# Side-chain changes in a minibinder for a clan AA aspartic protease

A loop methionine, flanked by an asparagine and a glutamate, marks this site on a TIGR02281 family clan AA aspartic protease from Bacteroidota. The 94-residue minibinder meets that loop and a target helix with its first and third helices. All structures and binding effects here are computed, not measured.

Target: MQERWEASRTESVQVQRAGGSNILKMREERGTYYVPITINGIPMEFIFDTGASIISISAAEAIFLMRQGKLLESDILGTSYFSDATGTISEGTRINLREVQIGNKKLTNVEASVVHNMEAPLLLGQSALNRFGKVTIDYRNNQLTLE

Starting design: QEEESYFRIMLRFLIRIFEKLKKKFKKLEEIDEEERKEFNKLSKEVEKIIKILQKDEGEDFREDSMDKLDRAMEILKKMQRLIEKMKKKRKKKQ

Here is the predicted structure of the unmutated complex.
């Protein structure tokens, strides 16, 4: 009982494993898997989505980051276009995330897109995942290993 | 300096979302009178706020501007949720 409560709190597992391994606990809800990600020092929760070509965030989150001084005008790179699994093309705003922390690894200058929707889901896509050599998913233990 | 520097970008996001929602609304079929009245009411309210924000660029406006921006964001969220509800209603009708 106590251990399960503490295990949930070890989302702070942020405590990295030895070696080059980076193991994160994902939260599952109705078949959707969420990964704790820190963007420019701000903790957030992203949907793990290998079908997404780029990290995407909502307009509300982008505005929040700007208000916190965590997304600068120089980080706004222009118009972006992205597609979903159905082939639908959406227009967004291309941005640079100066620091993306996933577990014990910090990535610098990761491209992302702001979806022009106040409540769009936050997606963890290939623009961050392809910075790793191996991406391993253990669906039985809800674990993501990034090497 | 930071909020003033970002204000135009934030406002641009609101305008793009607003225009997108108006476009989505116009593509929906068989919009009933209540749905049209609700969307038009929200649309007029947010348009009024956006016009004010576009005119106000001074420093004294700053705190008042962010309150108005927050209000516009909330209205846009309501409009988004209304559009989604209307889309689901039309899918159930087949």
């Amino acid at each position: 009982m106590q251990e399960r409560w503490e295990a949930s709190r070890t989302e702070s597992v942020q405590v990295q494993r030895a070696g080059g391994s980076n193991i994160l606990k994902m939260r599952e809800e109705r078949g959707t898997y969420y990964v704790p990600i820190t963007i420019n020092g701000i903790p957030m929760e992203f949907i793990f989505d290998t079908g997404a070509s780029i990290i995407s965030i909502s307009a509300a989150e982008a505005i929040f980051l700007m208000r916190q001084g965590k997304l600068l005008e120089s980080d706004i790179l222009g118009t972006s276009y992205f597609s979903d699994a159905t082939g639908t093309i959406s227009e967004g705003t291309r941005i640079n995330l100066r620091e993306v922390q996933i577990g014990n690894k910090k990535l610098t200058n990761v491209e992302a897109s702001v979806v022009h929707n106040m409540e769009a889901p936050l997606l963890l896509g290939q623009s961050a995942l392809n910075r790793f050599g191996k991406v391993t998913i253990d669906y039985r233990n809800n674990q993501l290993t990034l090497e | 300096q930071e909020e003033e520097s970002y204000f135009r970008i934030m406002l641009r996001f609101l305008i793009r979302i607003f225009e997108k929602l108006k476009k989505k609304f116009k593509k929906l079929e068989e919009i009933d009178e209540e749905e049209r009245k609700e969307f038009n009411k929200l649309s007029k309210e947010v348009e009024k706020i956006i016009k004010i924000l576009q005119k106000d660029e001074g420093e004294d406006f700053r705190e008042d501007s962010m309150d108005k921006l927050d209000r516009a964001m909330e209205i846009l969220k309501k409009m988004q949720r209304l559009i989604e509800k209307m889309k689901k209603k039309r899918k159930k009708k087949q």

Each design changes binder residues in the current lead, initially the starting design, and is compared with it.

## Design 1: methionine 66, leucine 69 and leucine 76 to phenylalanine; aspartate 70 to isoleucine

How does a more hydrophobic third helix fare?

Prediction: It is strongly disfavored by the calculation. Binder Phe66 adds packing against target Met66 and Phe76 still meets target Met118, but Phe69 finds no steady partner. Ile70 gives up the salt bridge to target Arg67, plausibly leaving that charge uncompensated.

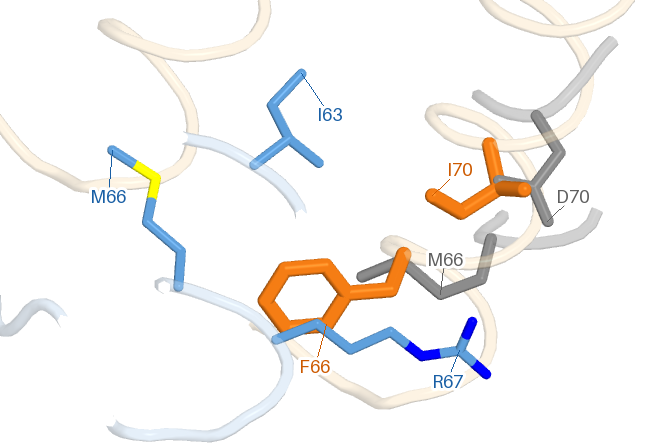
Methionine 66 to phenylalanine and aspartate 70 to isoleucine near target Ile63, Met66 and Arg67, with old side chains gray, new ones orange and the target blue. The close-ups each come from a single predicted structure, whose polar contacts are dashed; the text goes by what most predictions agree on, which may be fewer bonds.

## Design 2: leucine 69 to threonine, glutamine 80 to isoleucine

What do two branched side chains do?

Prediction: They are expected to reduce affinity sharply. Binder Gln80 hydrogen-bonds to target Asn117 and the Met118 backbone; Ile80 can only pack on Met118, a likely cost. Thr69 loses an already marginal contact.

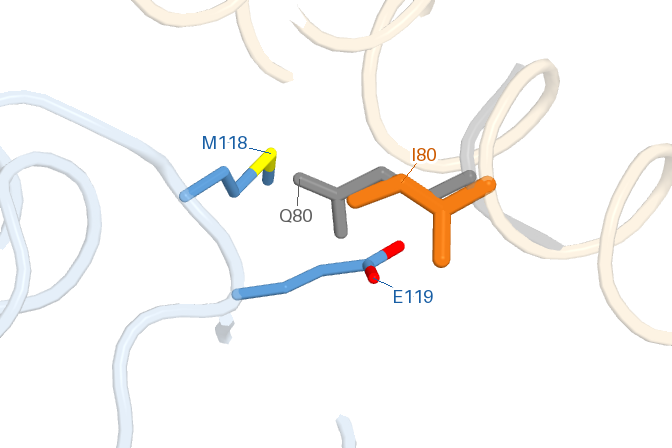
Glutamine 80 to isoleucine near target Met118 and Glu119, with the old binder laid onto the new pose.

## Design 3: glutamate 3 to leucine, serine 5 to arginine, isoleucine 9 to valine, aspartate 70 to serine

What follows from these mostly N-terminal changes?

Prediction: Binding is predicted to be severely impaired. No reliable complex emerges, so the cause is uncertain. In the current lead, binder Ser5 and Ile9 meet target Glu73, and Asp70 pairs with target Arg67.

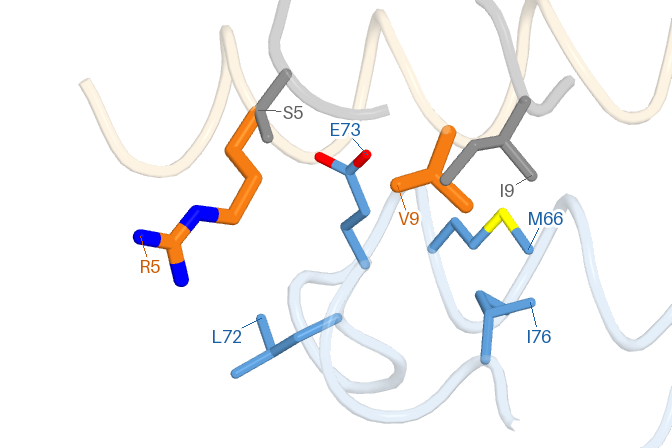
Isoleucine 9 to valine and serine 5 to arginine near target Met66, Leu72, Glu73 and Ile76.

## Design 4: leucine 14 to proline, methionine 66 to isoleucine, leucine 69 to methionine, lysine 77 to arginine

How does reshaping both helices affect binding?

Prediction: The set is predicted to be highly deleterious. Binder Pro14 loses leucine's packing on target Met118 and may distort the first helix. Arg77 keeps target Met118 but loses Glu119, while Ile66 stays against target Arg67 and Met69 packs on target Ile63.

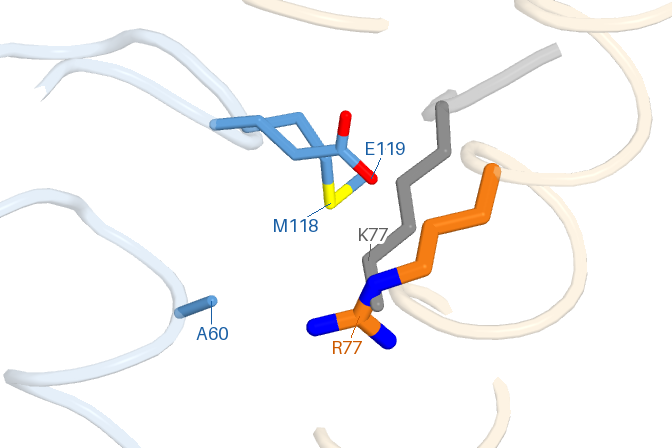
Lysine 77 to arginine near target Ala60, Met118 and Glu119.

## Design 5: isoleucine 9 to tyrosine, arginine 81 to asparagine

Is this pair favored or disfavored?

Prediction: The calculation strongly disfavors it. Binder Tyr9 keeps target Met66 and Glu73 and adds Ile76. However, the shorter, neutral Asn81 loses the salt bridge to target Glu119, and binder Gln80 loses its hydrogen bond to Asn117, suggesting a looser hold on the loop.

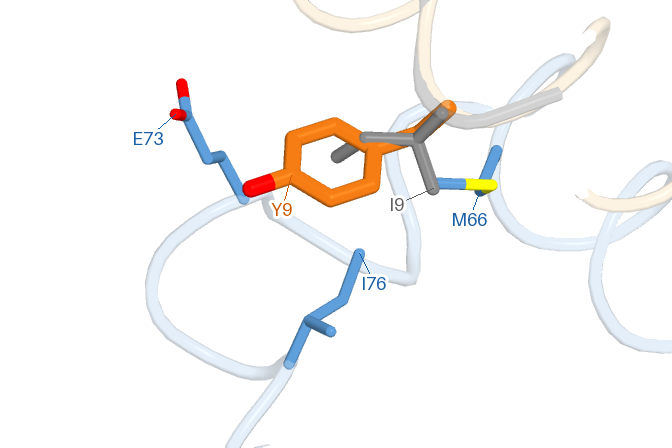
Isoleucine 9 to tyrosine near target Met66, Glu73 and Ile76.

## Design 6: leucine 14 to arginine, arginine 16 to tyrosine, isoleucine 17 to leucine, glutamine 80 to glutamate

What does redistributing charge do?

Prediction: These changes are expected to reduce affinity greatly, and no trustworthy pose results. Possibly binder Arg14 is too polar for target Met118, or Glu80 suffers from losing glutamine's hydrogen-bond donor. Tyr16 also replaces a donor to target Thr93.

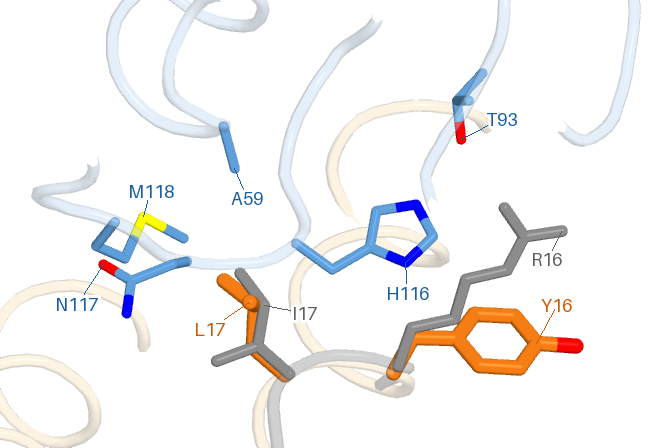
Arginine 16 to tyrosine and isoleucine 17 to leucine, laid onto the earlier pose near target Thr93, His116, Asn117 and Met118.

## Design 7: phenylalanine 13 and isoleucine 17 to tyrosine, arginine 16 to serine, aspartate 70 to arginine

How do added hydroxyls and a charge reversal fare?

Prediction: They are predicted to impair binding severely, leaving the pose uncertain. The binder's tyrosines may crowd the surface around target His116, where Phe13 and Ile17 pack, and Arg70 could repel target Arg67.

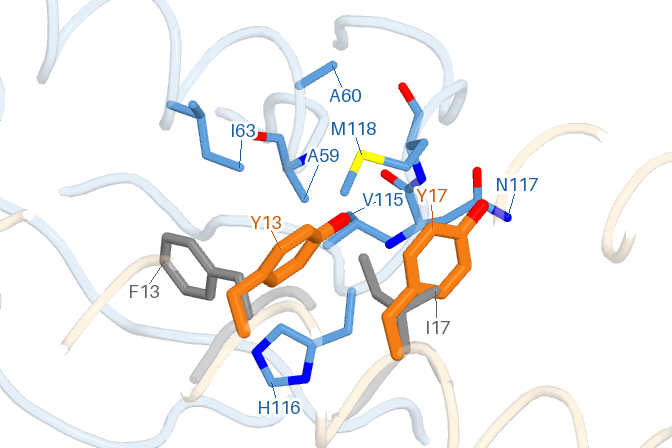
Phenylalanine 13 and isoleucine 17 to tyrosine, laid onto the earlier pose near target Ala59, Ile63, His116 and Met118.

## Design 8: methionine 10 to tyrosine, methionine 66 to tryptophan

What happens when rings replace two methionines?

Prediction: A large reduction in affinity is expected. Binder Met10 spans target Ile63, Met66 and Arg67, whereas Tyr10 retains only Ile63. Trp66 still lies against target Arg67. Rigid rings may fit this target helix less readily than flexible chains.

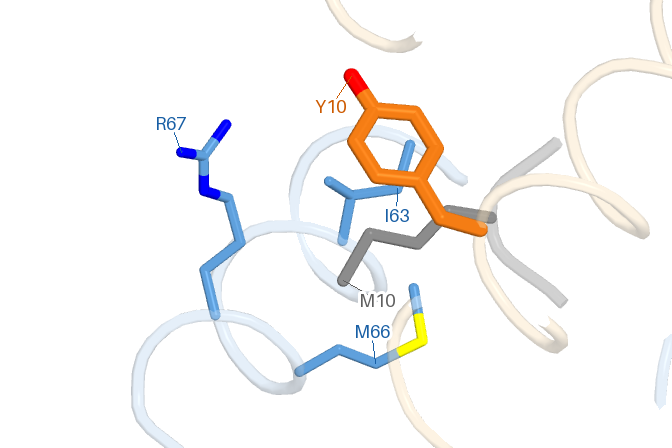
Methionine 10 to tyrosine near target Ile63, Met66 and Arg67.

## Design 9: leucine 14 to tryptophan, methionine 66 to isoleucine

What is the effect of this hydrophobic pair?

Prediction: It is strongly disfavored by the calculation, with no dependable placement. Binder Trp14 may be too bulky for leucine's place against target Met118, though Ile66, replacing a contact with target Arg67, could share the blame.

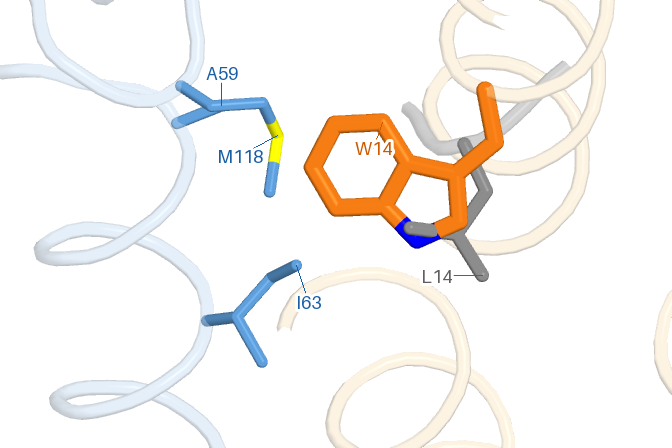
Leucine 14 to tryptophan near target Ala59, Ile63 and Met118.

## Design 10: lysine 20 to arginine, methionine 73 to tryptophan

How do two larger side chains fare?

Prediction: Together they are predicted to be highly deleterious. Binder Trp73 adds target Ala59 to methionine's contacts with Ala60, Ile63 and Met118, and Arg20 hydrogen-bonds to target Asn117. Yet binder Gln80 loses both its loop hydrogen bonds, perhaps displaced by the added bulk.

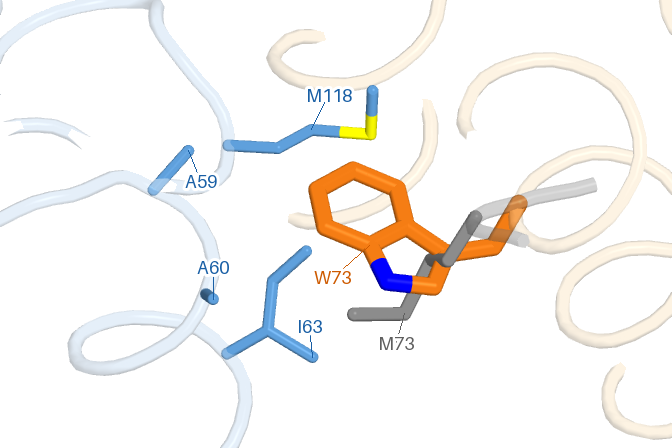
Methionine 73 to tryptophan near target Ala59, Ala60, Ile63 and Met118.

## Design 11: methionine 66 to glutamate, lysine 77 to valine

What does a more acidic third helix do?

Prediction: The pair is predicted to be neutral, so the current lead stays. Binder Glu66 turns packing on target Arg67 into a salt bridge, and Val77 preserves lysine's packing on target Met118 and Glu119. Both may be tolerated, or their effects may cancel.

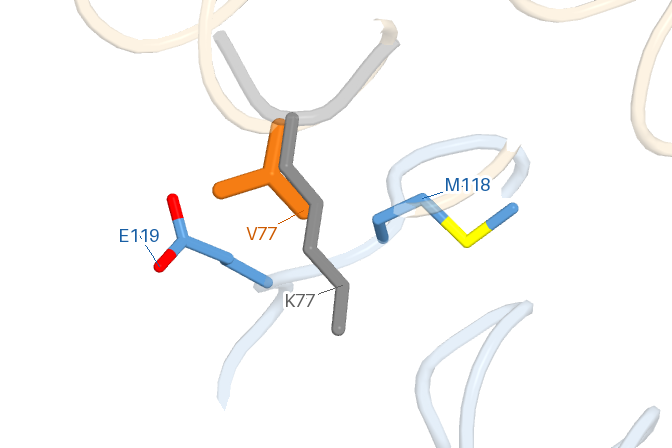
Lysine 77 to valine near target Met118 and Glu119.

## Design 12: isoleucine 9 and phenylalanine 13 to leucine, methionine 10 to alanine, isoleucine 17 to threonine

How does a slimmer first helix fare?

Prediction: It is predicted to improve binding and becomes the current lead. Binder Leu9 extends its packing to target Leu72 and Ile76. Ala10 keeps target Ile63, Leu13 sits on Ala59 and Val114, and Thr17 retains His116 and Met118. Binder Arg8 and Arg12 gain salt bridges to target Glu73. Smaller side chains may let the helix settle better, though no single change can be credited.

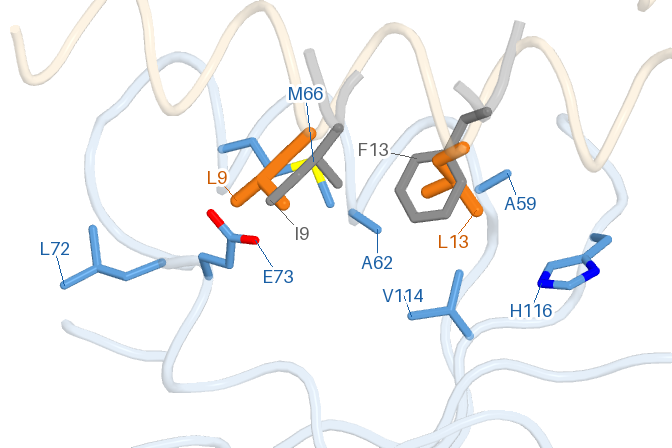
Phenylalanine 13 and isoleucine 9 to leucine near target Ala59, Met66, Leu72, Glu73 and Val114.

## Design 13: tyrosine 6 to glycine, methionine 66 to aspartate

What follows from removing a ring and adding an acid?

Prediction: The pair is expected to enhance affinity and is carried into the current lead. Binder Asp66 replaces simple packing on target Arg67 with a salt bridge and a backbone hydrogen bond. Gly6 only grazes target Met66 and Arg67, where tyrosine packs, but binder Ala10 now reaches both. Charge pairing and freed space may outweigh binder Arg8's lost salt bridge.

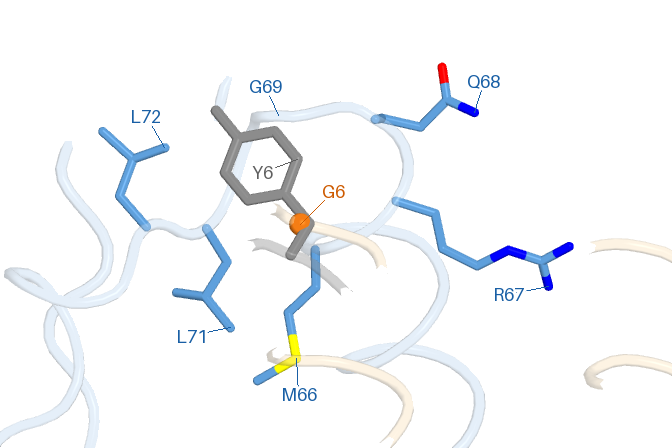
Tyrosine 6 to glycine near target Met66, Arg67 and Leu72.

## Design 14: leucine 13 to methionine, aspartate 70 to valine, methionine 73 to leucine, leucine 76 to isoleucine

What do these aliphatic replacements do?

Prediction: Affinity is expected to stay about the same, and none is kept. Binder Met13 trades target Ala62 for Thr93, while Leu73 and Ile76 preserve their predecessors' packing. Val70 loses the salt bridge to target Arg67, perhaps tolerably because binder Asp66 now supplies one.

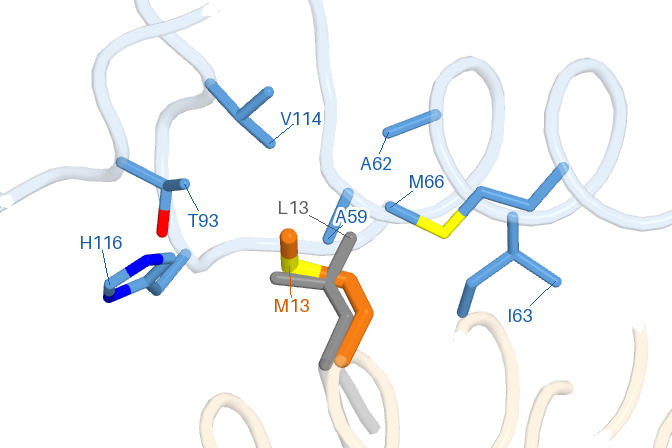
Leucine 13 to methionine near target Ala59, Ile63, Met66, Thr93 and Val114.

## Design 15: lysine 24 and methionine 73 to glutamate

How do two more acids affect binding?

Prediction: They are predicted to be neutral, leaving the current lead in place. Binder Glu73 loses target Ala60, keeps Ile63 and Met118, and pairs with Arg67. That gain may offset binder Lys20's lost salt bridge to target Glu91. Position 24 has no steady contact either way.

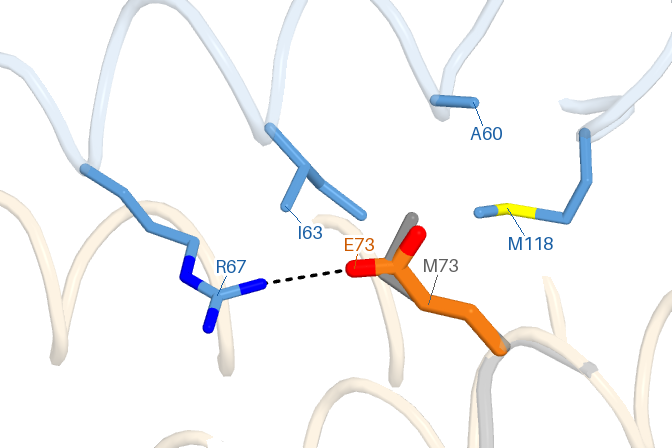
Methionine 73 to glutamate near target Ala60, Ile63, Arg67 and Met118.

## What the target wants from a binder

The best overall is design 13, which also carries the changes of design 12: QEEESGFRLALRLLIRTFEKLKKKFKKLEEIDEEERKEFNKLSKEVEKIIKILQKDEGEDFREDSDDKLDRAMEILKKMQRLIEKMKKKRKKKQ

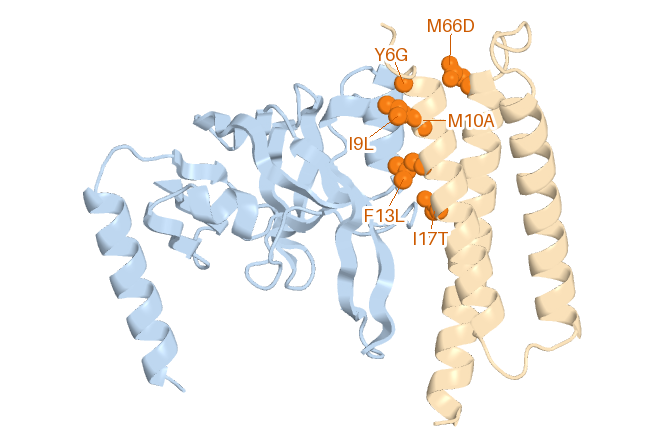
The final complex, with the target pale blue, the binder pale orange and side chains that differ from the start as orange spheres.

The predictions favor compact side chains on the binder's first helix: Leu9, Ala10 and Leu13 against the patch around target Ile63 and Met66, with Gly6 nearby and Thr17 by target His116. Binder Leu14, Met73 and Leu76 cover target Met118, although position 73 also accepts leucine or glutamate in the combinations tried.

Around this packing, they favor matched polar partners: binder Asp66 and Asp70 for target Arg67, Arg12 for target Glu73, Arg16 and Lys20 for target Glu91, and Arg81 for target Glu119. Binder Gln80 supplies hydrogen bonds to target Asn117 and the Met118 backbone.

They suggest avoiding new aromatic bulk, proline in the first helix, loss of Gln80's hydrogen bonds, and leaving target Arg67 without an acidic partner. Every design combines changes, so these preferences for individual positions remain inferences.